# Changing a nanobody against a META domain-containing protein

The target was a META domain-containing protein from a Methanomassiliicoccales archaeon.

Target sequence: MNSNKSSLPVIDRIWSLEEMVLGKRTLKAEKGLFTLFLEVDGNARMRVDCNRAHGSYRLRKDSLSFGPLAATRAYCGGESLHDHFLQLIEATHSYKIQGDRLTLISLDGMLIFSPLG

Starting nanobody, numbered sequentially along the chain: QVQLQESGGGSVQPGGSLTLSCAASGYIENILAMGWFRQAPGKENEGVAAILIDSGKTTYADSVKGRFTISRDNAKDTVYLRMNSLKPEDTAIYYCASFVYDLDTGRLKSYWGQGTQVTVSS

The two are predicted to dock like this:
Amino acid sequence: MNSNKSSLPVIDRIWSLEEMVLGKRTLKAEKGLFTLFLEVDGNARMRVDCNRAHGSYRLRKDSLSFGPLAATRAYCGGESLHDHFLQLIEATHSYKIQGDRLTLISLDGMLIFSPLG
Amino acid sequence: QVQLQESGGGSVQPGGSLTLSCAASGYIENILAMGWFRQAPGKENEGVAAILIDSGKTTYADSVKGRFTISRDNAKDTVYLRMNSLKPEDTAIYYCASFVYDLDTGRLKSYWGQGTQVTVSS
Repeated sequence: MNSNKSSLPVIDRIWSLEEMVLGKRTLKAEKGLFTLFLEVDGNARMRVDCNRAHGSYRLRKDSLSFGPLAATRAYCGGESLHDHFLQLIEATHSYKIQGDRLTLISLDGMLIFSPLG
Repeated sequence: QVQLQESGGGSVQPGGSLTLSCAASGYIENILAMGWFRQAPGKENEGVAAILIDSGKTTYADSVKGRFTISRDNAKDTVYLRMNSLKPEDTAIYYCASFVYDLDTGRLKSYWGQGTQVTVSS
């Protein structure tokens, strides 16, 4: 990569959800509870609260989208962000990196991640 | 801080057209995206259309694709929603929103207008 700025690579990095924007609401997530890892081979892997999910992804210059997700189906509790997280992942069409933050962008809302490690 | 002012709402018969506008003012330099959201009585707030400021990329809800067009006037910091072929199901309060990076924290903040009513009825 020929960028001379402190951009982080999106792929091959564990991203931990910091917060979620749903309409007028901003909801914080516990570090490590929701994670995203984009494998080099085009497969995405996720922790989704008490569950795990995976599916394909497509990454282009300014776009990111996910194919259908396969997930475990344990009940994570009524206060869990589980369903909202999956909704926003599945709706994602774009992304932006600024500093050490990855933002996934959809019409339904946004997911803001920071590196886990 | 960003202030948003919507205008252009009103009543129209099915098949009619309206154009909504949203003027942004204040600290507008770090706006990531602007968009239109709507809320019908008893329904959740839903996204209608959005535009990314840097790229100009637009996104639409499936229910409005082909009928609604979002556009931006960079010179006036104004975003428009042209709504054609309106249906009774489009009746809602329409809100303009902007999503802004806080440069100090890297956090995303949202700013919302007061809303403008669109009513589509026979």

Nothing was measured in a lab, and every structure and outcome here is a computed prediction.

## Step 1: Leu103Asn

The Leu103Asn variant probably bound about as well as the starting design, which remained the current lead. Leu103, in the binder's CDR3 loop, had only grazed the target's Gln98, and asparagine made no lasting contact. Swapping a hydrophobic side chain for a polar one seemed to matter little at the edge of the interface.

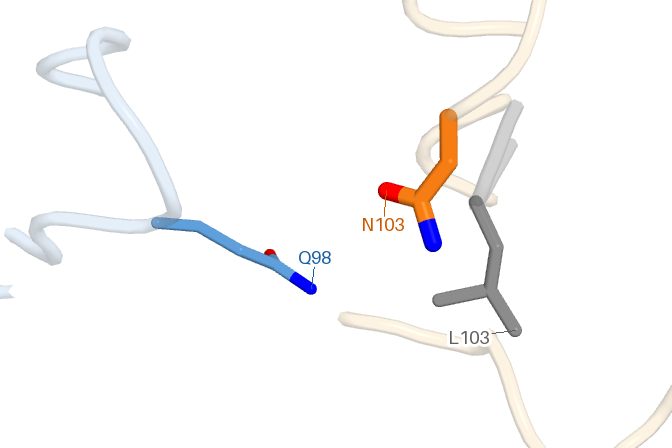
Leu103Asn near the target's Gln98, with the old side chain gray, the new one orange and target residues blue. Here and below, any dashes link polar atoms that lie close in one sampled model; the text counts only contacts that most of the models share.

## Step 2: Ser55Ala, Lys57Arg and Gly106Asp

With Ser55Ala, Lys57Arg and Gly106Asp together, predicted affinity came out far behind the current lead. In CDR2, Lys57 had hydrogen-bonded to the target's Ser94 and His93 backbone, while Ser55 brushed the target's Asp62. Gly106, in CDR3, had lain lightly against the target's Arg101. The variant could not be placed reliably on the target, so no single change could be blamed. All three were dropped.

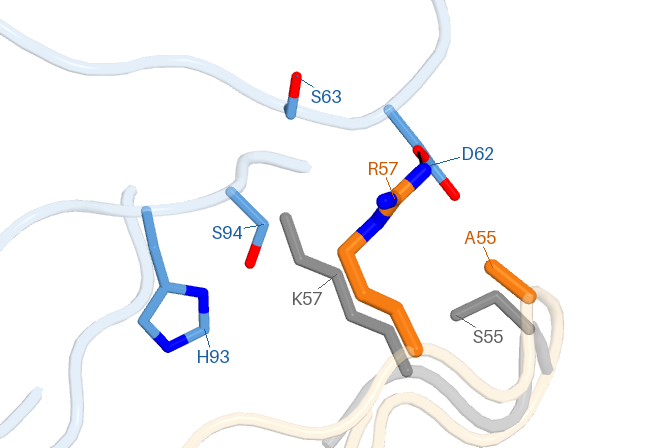
Lys57Arg and Ser55Ala with the target's Asp62, Ser63, His93 and Ser94.

## Step 3: Tyr101His

Tyr101His left the nanobody a weaker binder in the prediction and was not kept. The tyrosine, in CDR3, had rested against the target's Gln98. Histidine's smaller, more polar ring may have covered that side chain less well, although the modelled complex was too uncertain to show this.

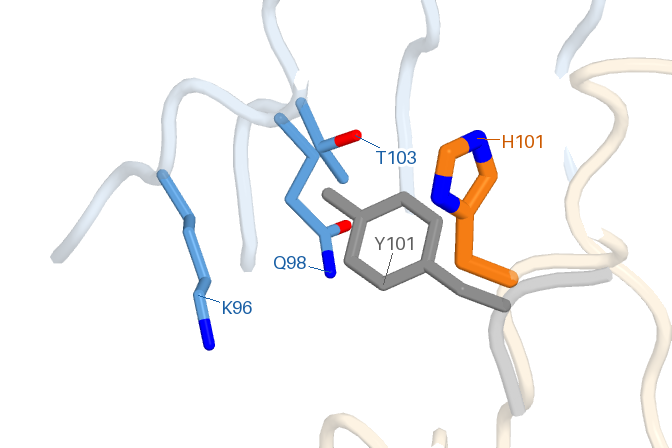
Tyr101His with the target's Lys96, Gln98 and Thr103.

## Step 4: Lys57Arg

When Lys57Arg was introduced alone, the modelled complex was about as tight as before, and the current lead stood. Arginine gave up lysine's hydrogen bonds to the target's His93 and Ser94 for a salt bridge with its Asp62, while the binder's Thr59 gained contact with the target's Leu107. The exchange appeared to be an even one. It also suggested that the loss in step 2 involved at least one of the other two changes.

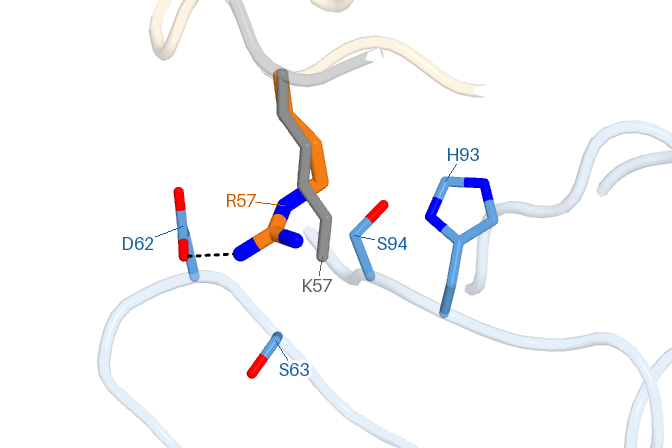
Lys57Arg with the target's Asp62, Ser63, His93 and Ser94.

## Step 5: Ser110Ala

Ser110Ala was evaluated for its effect on binding, and the computed call was strongly unfavorable, so serine stayed. This CDR3 residue had only skimmed the target's Gly23, and the variant had no dependable docked position. So faint a contact did not explain so large a loss. The hydroxyl might have helped shape the binder's own loop.

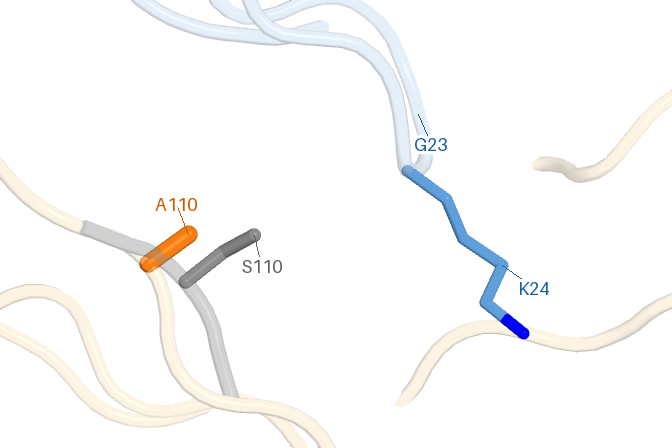
Ser110Ala near the target's Gly23 and Lys24.

## Step 6: Leu108Val

Per the model, Leu108Val probably raised affinity, and the variant became the current lead. Leu108, in CDR3, had packed against the target's Met110 and Ile112. Valine kept both contacts and added the target's Val21, suggesting that a shorter, branched side chain settled better into this hydrophobic patch. Elsewhere, the binder's Tyr101 gained a hydrogen bond to the target's Gln98 backbone, while its Thr59 lost one to the target's His93.

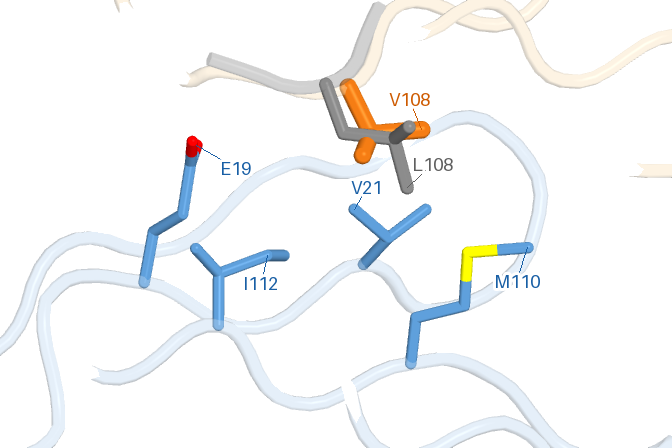
Leu108Val with the target's Glu19, Val21, Met110 and Ile112.

## Step 7: Ala33Gln

The Ala33Gln variant probably bound far better and took over as the current lead, carrying Val108 with it. Alanine, in CDR1, had hardly reached the target's Met110. Glutamine lay against that methionine and hydrogen-bonded to the backbone of the target's Ser106, so its length and its amide both seemed useful. The binder's framework residue Phe37 also met the target's Gly23, and Thr59 recovered its hydrogen bond to the target's His93.

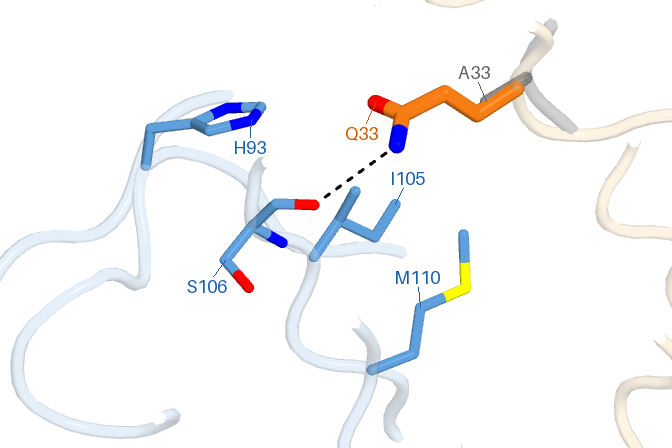
Ala33Gln with the target's His93, Ile105, Ser106 and Met110.

## Step 8: Leu103Tyr

The predicted affinity of the Leu103Tyr variant came out even with the current lead, and leucine was retained. By now Leu103 had no steady contact with the target, and the larger tyrosine only brushed the target's Gln98. The ring apparently buried too little surface to matter.

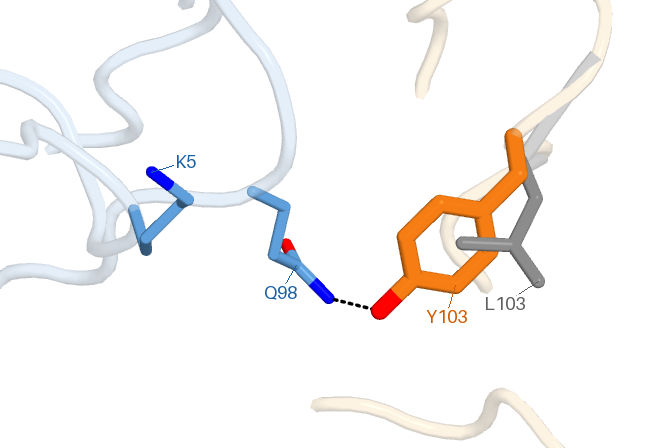
Leu103Tyr near the target's Lys5 and Gln98.

## Step 9: Gln33Glu, Tyr101Trp and Gly106Leu

Gln33Glu, Tyr101Trp and Gly106Leu together left a binder predicted to be weaker, and the set was discarded. Glu33 still touched the target's Met110 but lost the bond to its Ser106 backbone. Trp101 kept tyrosine's packing on the target's Gln98 and Arg101, without the backbone hydrogen bond. Leu106 lay against that same arginine, which glycine had only skirted.

The binder's Leu32 also lost the target's Met110, and its Val108 lost both the target's Val21 and a backbone hydrogen bond to Glu19. This step alone could not divide the cost among the three changes.

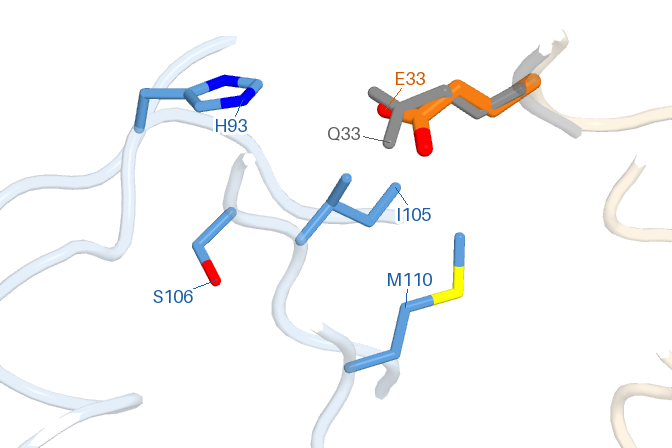
Gln33Glu with the target's His93, Ile105, Ser106 and Met110.

## Step 10: Ser110Arg

When Ser110Arg was introduced, the complex was predicted to be far weaker, and the current lead was unchanged. Serine had lightly touched the target's Gly23 and Lys24, and no trustworthy arrangement emerged for arginine. Bulk or charge repulsion might have contributed, but neither would explain the similar loss with alanine. A need for serine itself fitted both results better, though the contacts did not show why.

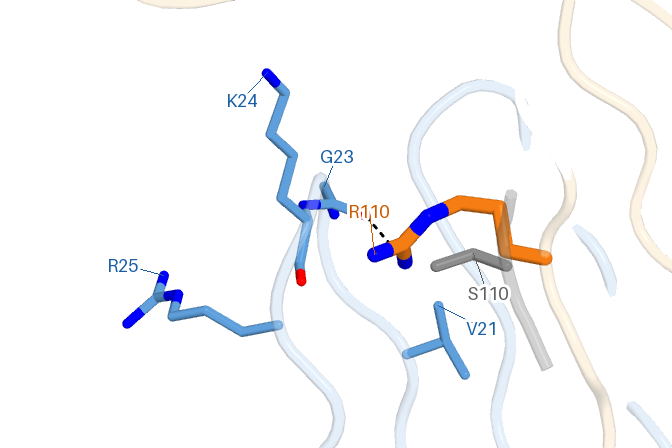
Ser110Arg with the target's Val21, Gly23, Lys24 and Arg25.

## Step 11: Leu103Trp

Leu103Trp received a neutral computed call for binding and was not adopted. Unlike leucine, tryptophan did pack against the target's Gln98, and the binder's Leu52 picked up contact with the target's His93. As with asparagine and tyrosine, position 103 seemed indifferent to the side chain, even one that added contact.

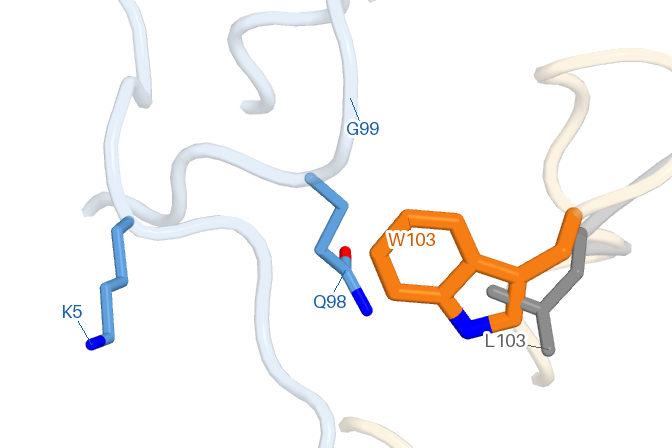
Leu103Trp with the target's Lys5, Gln98 and Gly99.

## Step 12: Gln33Val

Per the model, Gln33Val probably lowered affinity, so glutamine stayed. Valine still lay against the target's Met110 but had no polar group to offer its Ser106 backbone. The binder's Phe37 also lost the target's Gly23. Hydrophobic contact alone apparently could not replace what glutamine supplied.

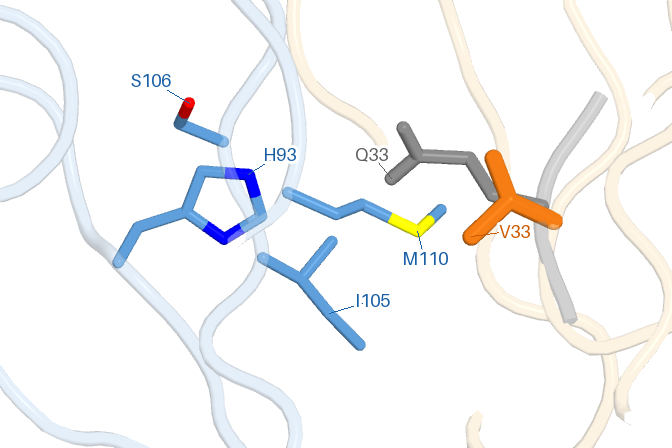
Gln33Val with the target's His93, Ile105, Ser106 and Met110.

## Step 13: Phe99Asp

The Phe99Asp variant probably bound far worse and was set aside. Phe99, in CDR3, had covered the target's Val21 and Met110, whereas aspartate reached only the methionine. The change removed a broad nonpolar ring and put a charge against a hydrophobic patch, where shedding water would likely be costly. A new contact between the binder's Leu103 and the target's Gln98 did not make up for it.

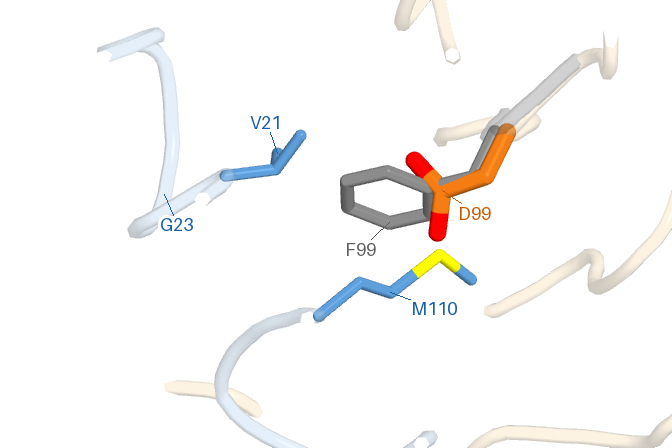
Phe99Asp with the target's Val21, Gly23 and Met110.

## Step 14: Leu32Asn, Phe99Gly and Leu103Lys

With Leu32Asn, Phe99Gly and Leu103Lys, predicted affinity fell far behind the current lead, and none was kept. Leu32, in CDR1, had packed on the target's Lys96 and Met110, and Phe99 on its Val21 and Met110. Leu103 had made no steady contact. The variant's position on the target was unresolved. Removing two hydrophobic neighbors of that methionine was a plausible cause, but their separate effects were unknown.

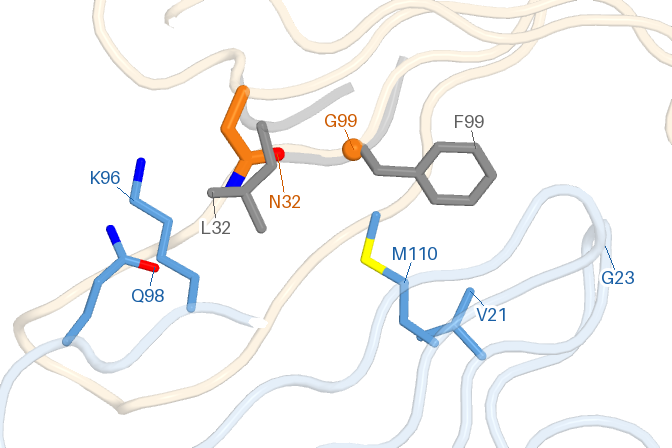
Leu32Asn and Phe99Gly laid onto the earlier design's pose, with the target's Val21, Gly23, Lys96, Gln98 and Met110.

## Step 15: Leu32Gly, Thr59Ala and Arg107Tyr

Leu32Gly, Thr59Ala and Arg107Tyr left the nanobody a far weaker binder in the prediction, and all were dropped. Glycine removed the side chain that met the target's Lys96 and Met110, and alanine removed the hydroxyl available to its His93. Tyrosine removed the CDR3 charge that had paired with the target's Glu19, despite the like-charged target Lys28 nearby. With no reliable complex to inspect, any of these losses could have mattered.

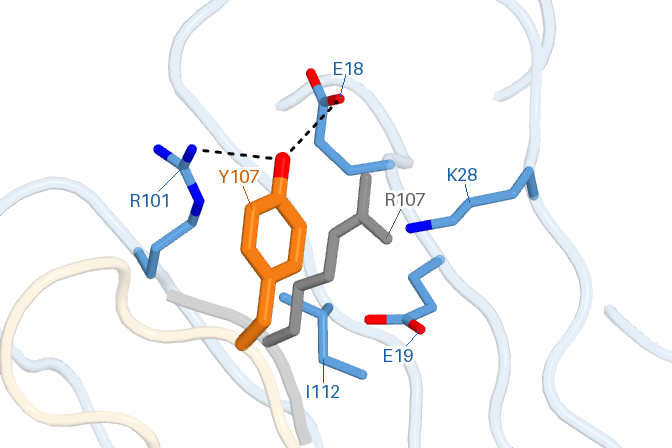
Arg107Tyr with the target's Glu18, Glu19, Lys28, Arg101 and Ile112.

## Step 16: Gln33Glu

When Gln33Glu was introduced alone, the modelled complex was far weaker, and glutamine was retained. Glutamate kept contact with the target's Met110 but lost the bond to its Ser106 backbone. The binder's Phe37 and Val108 also lost the target's Gly23 and Val21, respectively.

Glutamate is nearly the same shape as glutamine, but it is charged and cannot donate a hydrogen bond to a backbone carbonyl. Alanine and valine also lack a side-chain donor, so all the variants here pointed to the amide. This change may well have driven the loss in step 9.

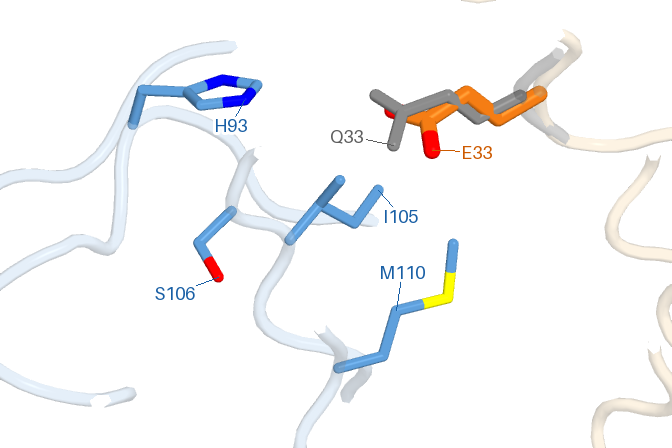
Gln33Glu with the target's His93, Ile105, Ser106 and Met110.

## Step 17: Asp54Ser

The computed call on Asp54Ser was neutral for binding, and the current lead kept its aspartate. This CDR2 residue had formed a salt bridge with the target's Lys96, while serine made no lasting contact. The binder's Gln33 gained a hydrogen bond to the target's His93, and its Tyr101 met the target's Lys96. Meanwhile, Tyr101 and Val108 lost their hydrogen bonds to the target's Gln98 and Glu19. The salt bridge was either worth little or offset by this rearrangement.

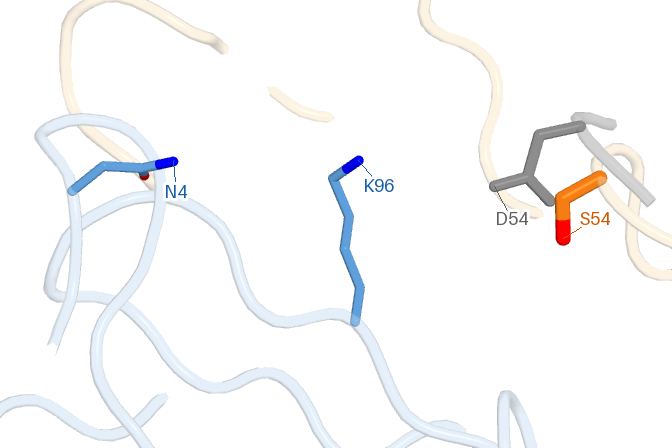
Asp54Ser near the target's Asn4 and Lys96.

## Step 18: Leu52Val, Tyr101Trp and Gly106Lys

Per the model, Leu52Val, Tyr101Trp and Gly106Lys together probably boosted affinity, and all three entered the current lead. Lys106 formed a salt bridge with the target's Asp100 and lay along its Arg101, where glycine had offered very little. Trp101 preserved packing on the target's Gln98 and Arg101 but gave up the backbone hydrogen bond. In CDR2, Val52 traded leucine's packing on the target's Ile105 for light touches on His93, Ser94 and Ile105.

The binder's Lys57 and Thr59 lost their hydrogen bonds to the target's His93, though both lay against it. The new salt bridge was a plausible source of the gain, but no change was tested alone.

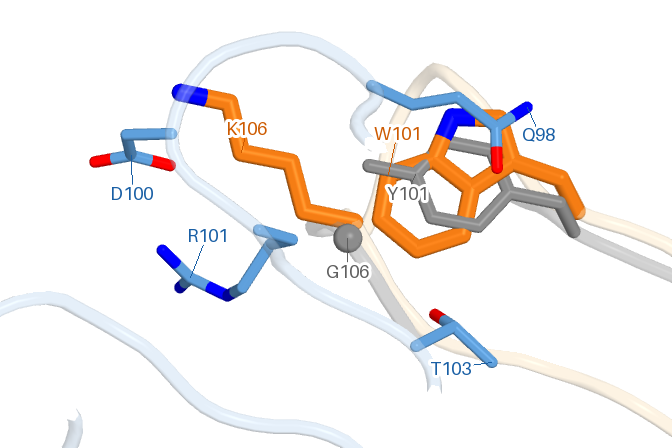
Tyr101Trp and Gly106Lys with the target's Gln98, Asp100, Arg101 and Thr103.

## Step 19: Lys106Arg

The Lys106Arg variant probably bound about equally well, and lysine stayed. Arginine preserved the salt bridge with the target's Asp100 and the packing on its Arg101, while bringing the two positive charges close together. Either long, basic side chain seemed able to serve here.

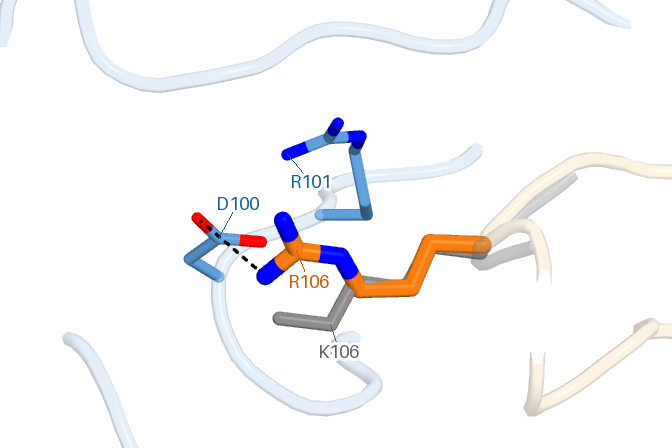
Lys106Arg with the target's Asp100 and Arg101.

## The final design

The best design came from step 18 and carried Ala33Gln, Leu52Val, Tyr101Trp, Gly106Lys and Leu108Val. It was predicted to bind far better than the start, with a confidently modelled interface.

Final sequence: QVQLQESGGGSVQPGGSLTLSCAASGYIENILQMGWFRQAPGKENEGVAAIVIDSGKTTYADSVKGRFTISRDNAKDTVYLRMNSLKPEDTAIYYCASFVWDLDTKRVKSYWGQGTQVTVSS

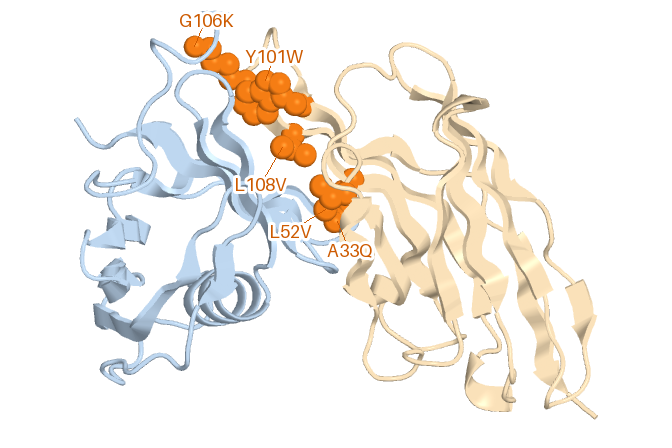
The whole final complex, with the target pale blue, the binder pale orange and side chains that differ from the start as orange spheres.

## What this target wants from a binder

The predictions favored nonpolar cover for the target's Val21, Met110 and Ile112, supplied by the binder's Phe99, compact Val108 and Leu32. Beside that patch, they favored a neutral amide at binder position 33, able to hydrogen-bond to the target's Ser106 backbone.

Around this core, they favored a large aromatic at binder position 101, against the target's Gln98 and Arg101. A long, basic side chain at 106 paired with the target's Asp100, although its benefit was seen only alongside Val52 and Trp101. The binder's Arg107 paired with the target's Glu19, its Lys57 and Thr59 rested on the target's His93, and its framework Phe37 and Trp112 met the target's Gly23. Not all of these contacts were tested individually.

Binder position 103 tolerated varied side chains, while 54 accepted serine and 57 accepted arginine. The predictions argued against acidic residues at binder positions 33 and 99, valine at 33 and histidine at 101. They also favored keeping the binder's Ser110, whose slight contact gave no hint of how costly both replacements would be.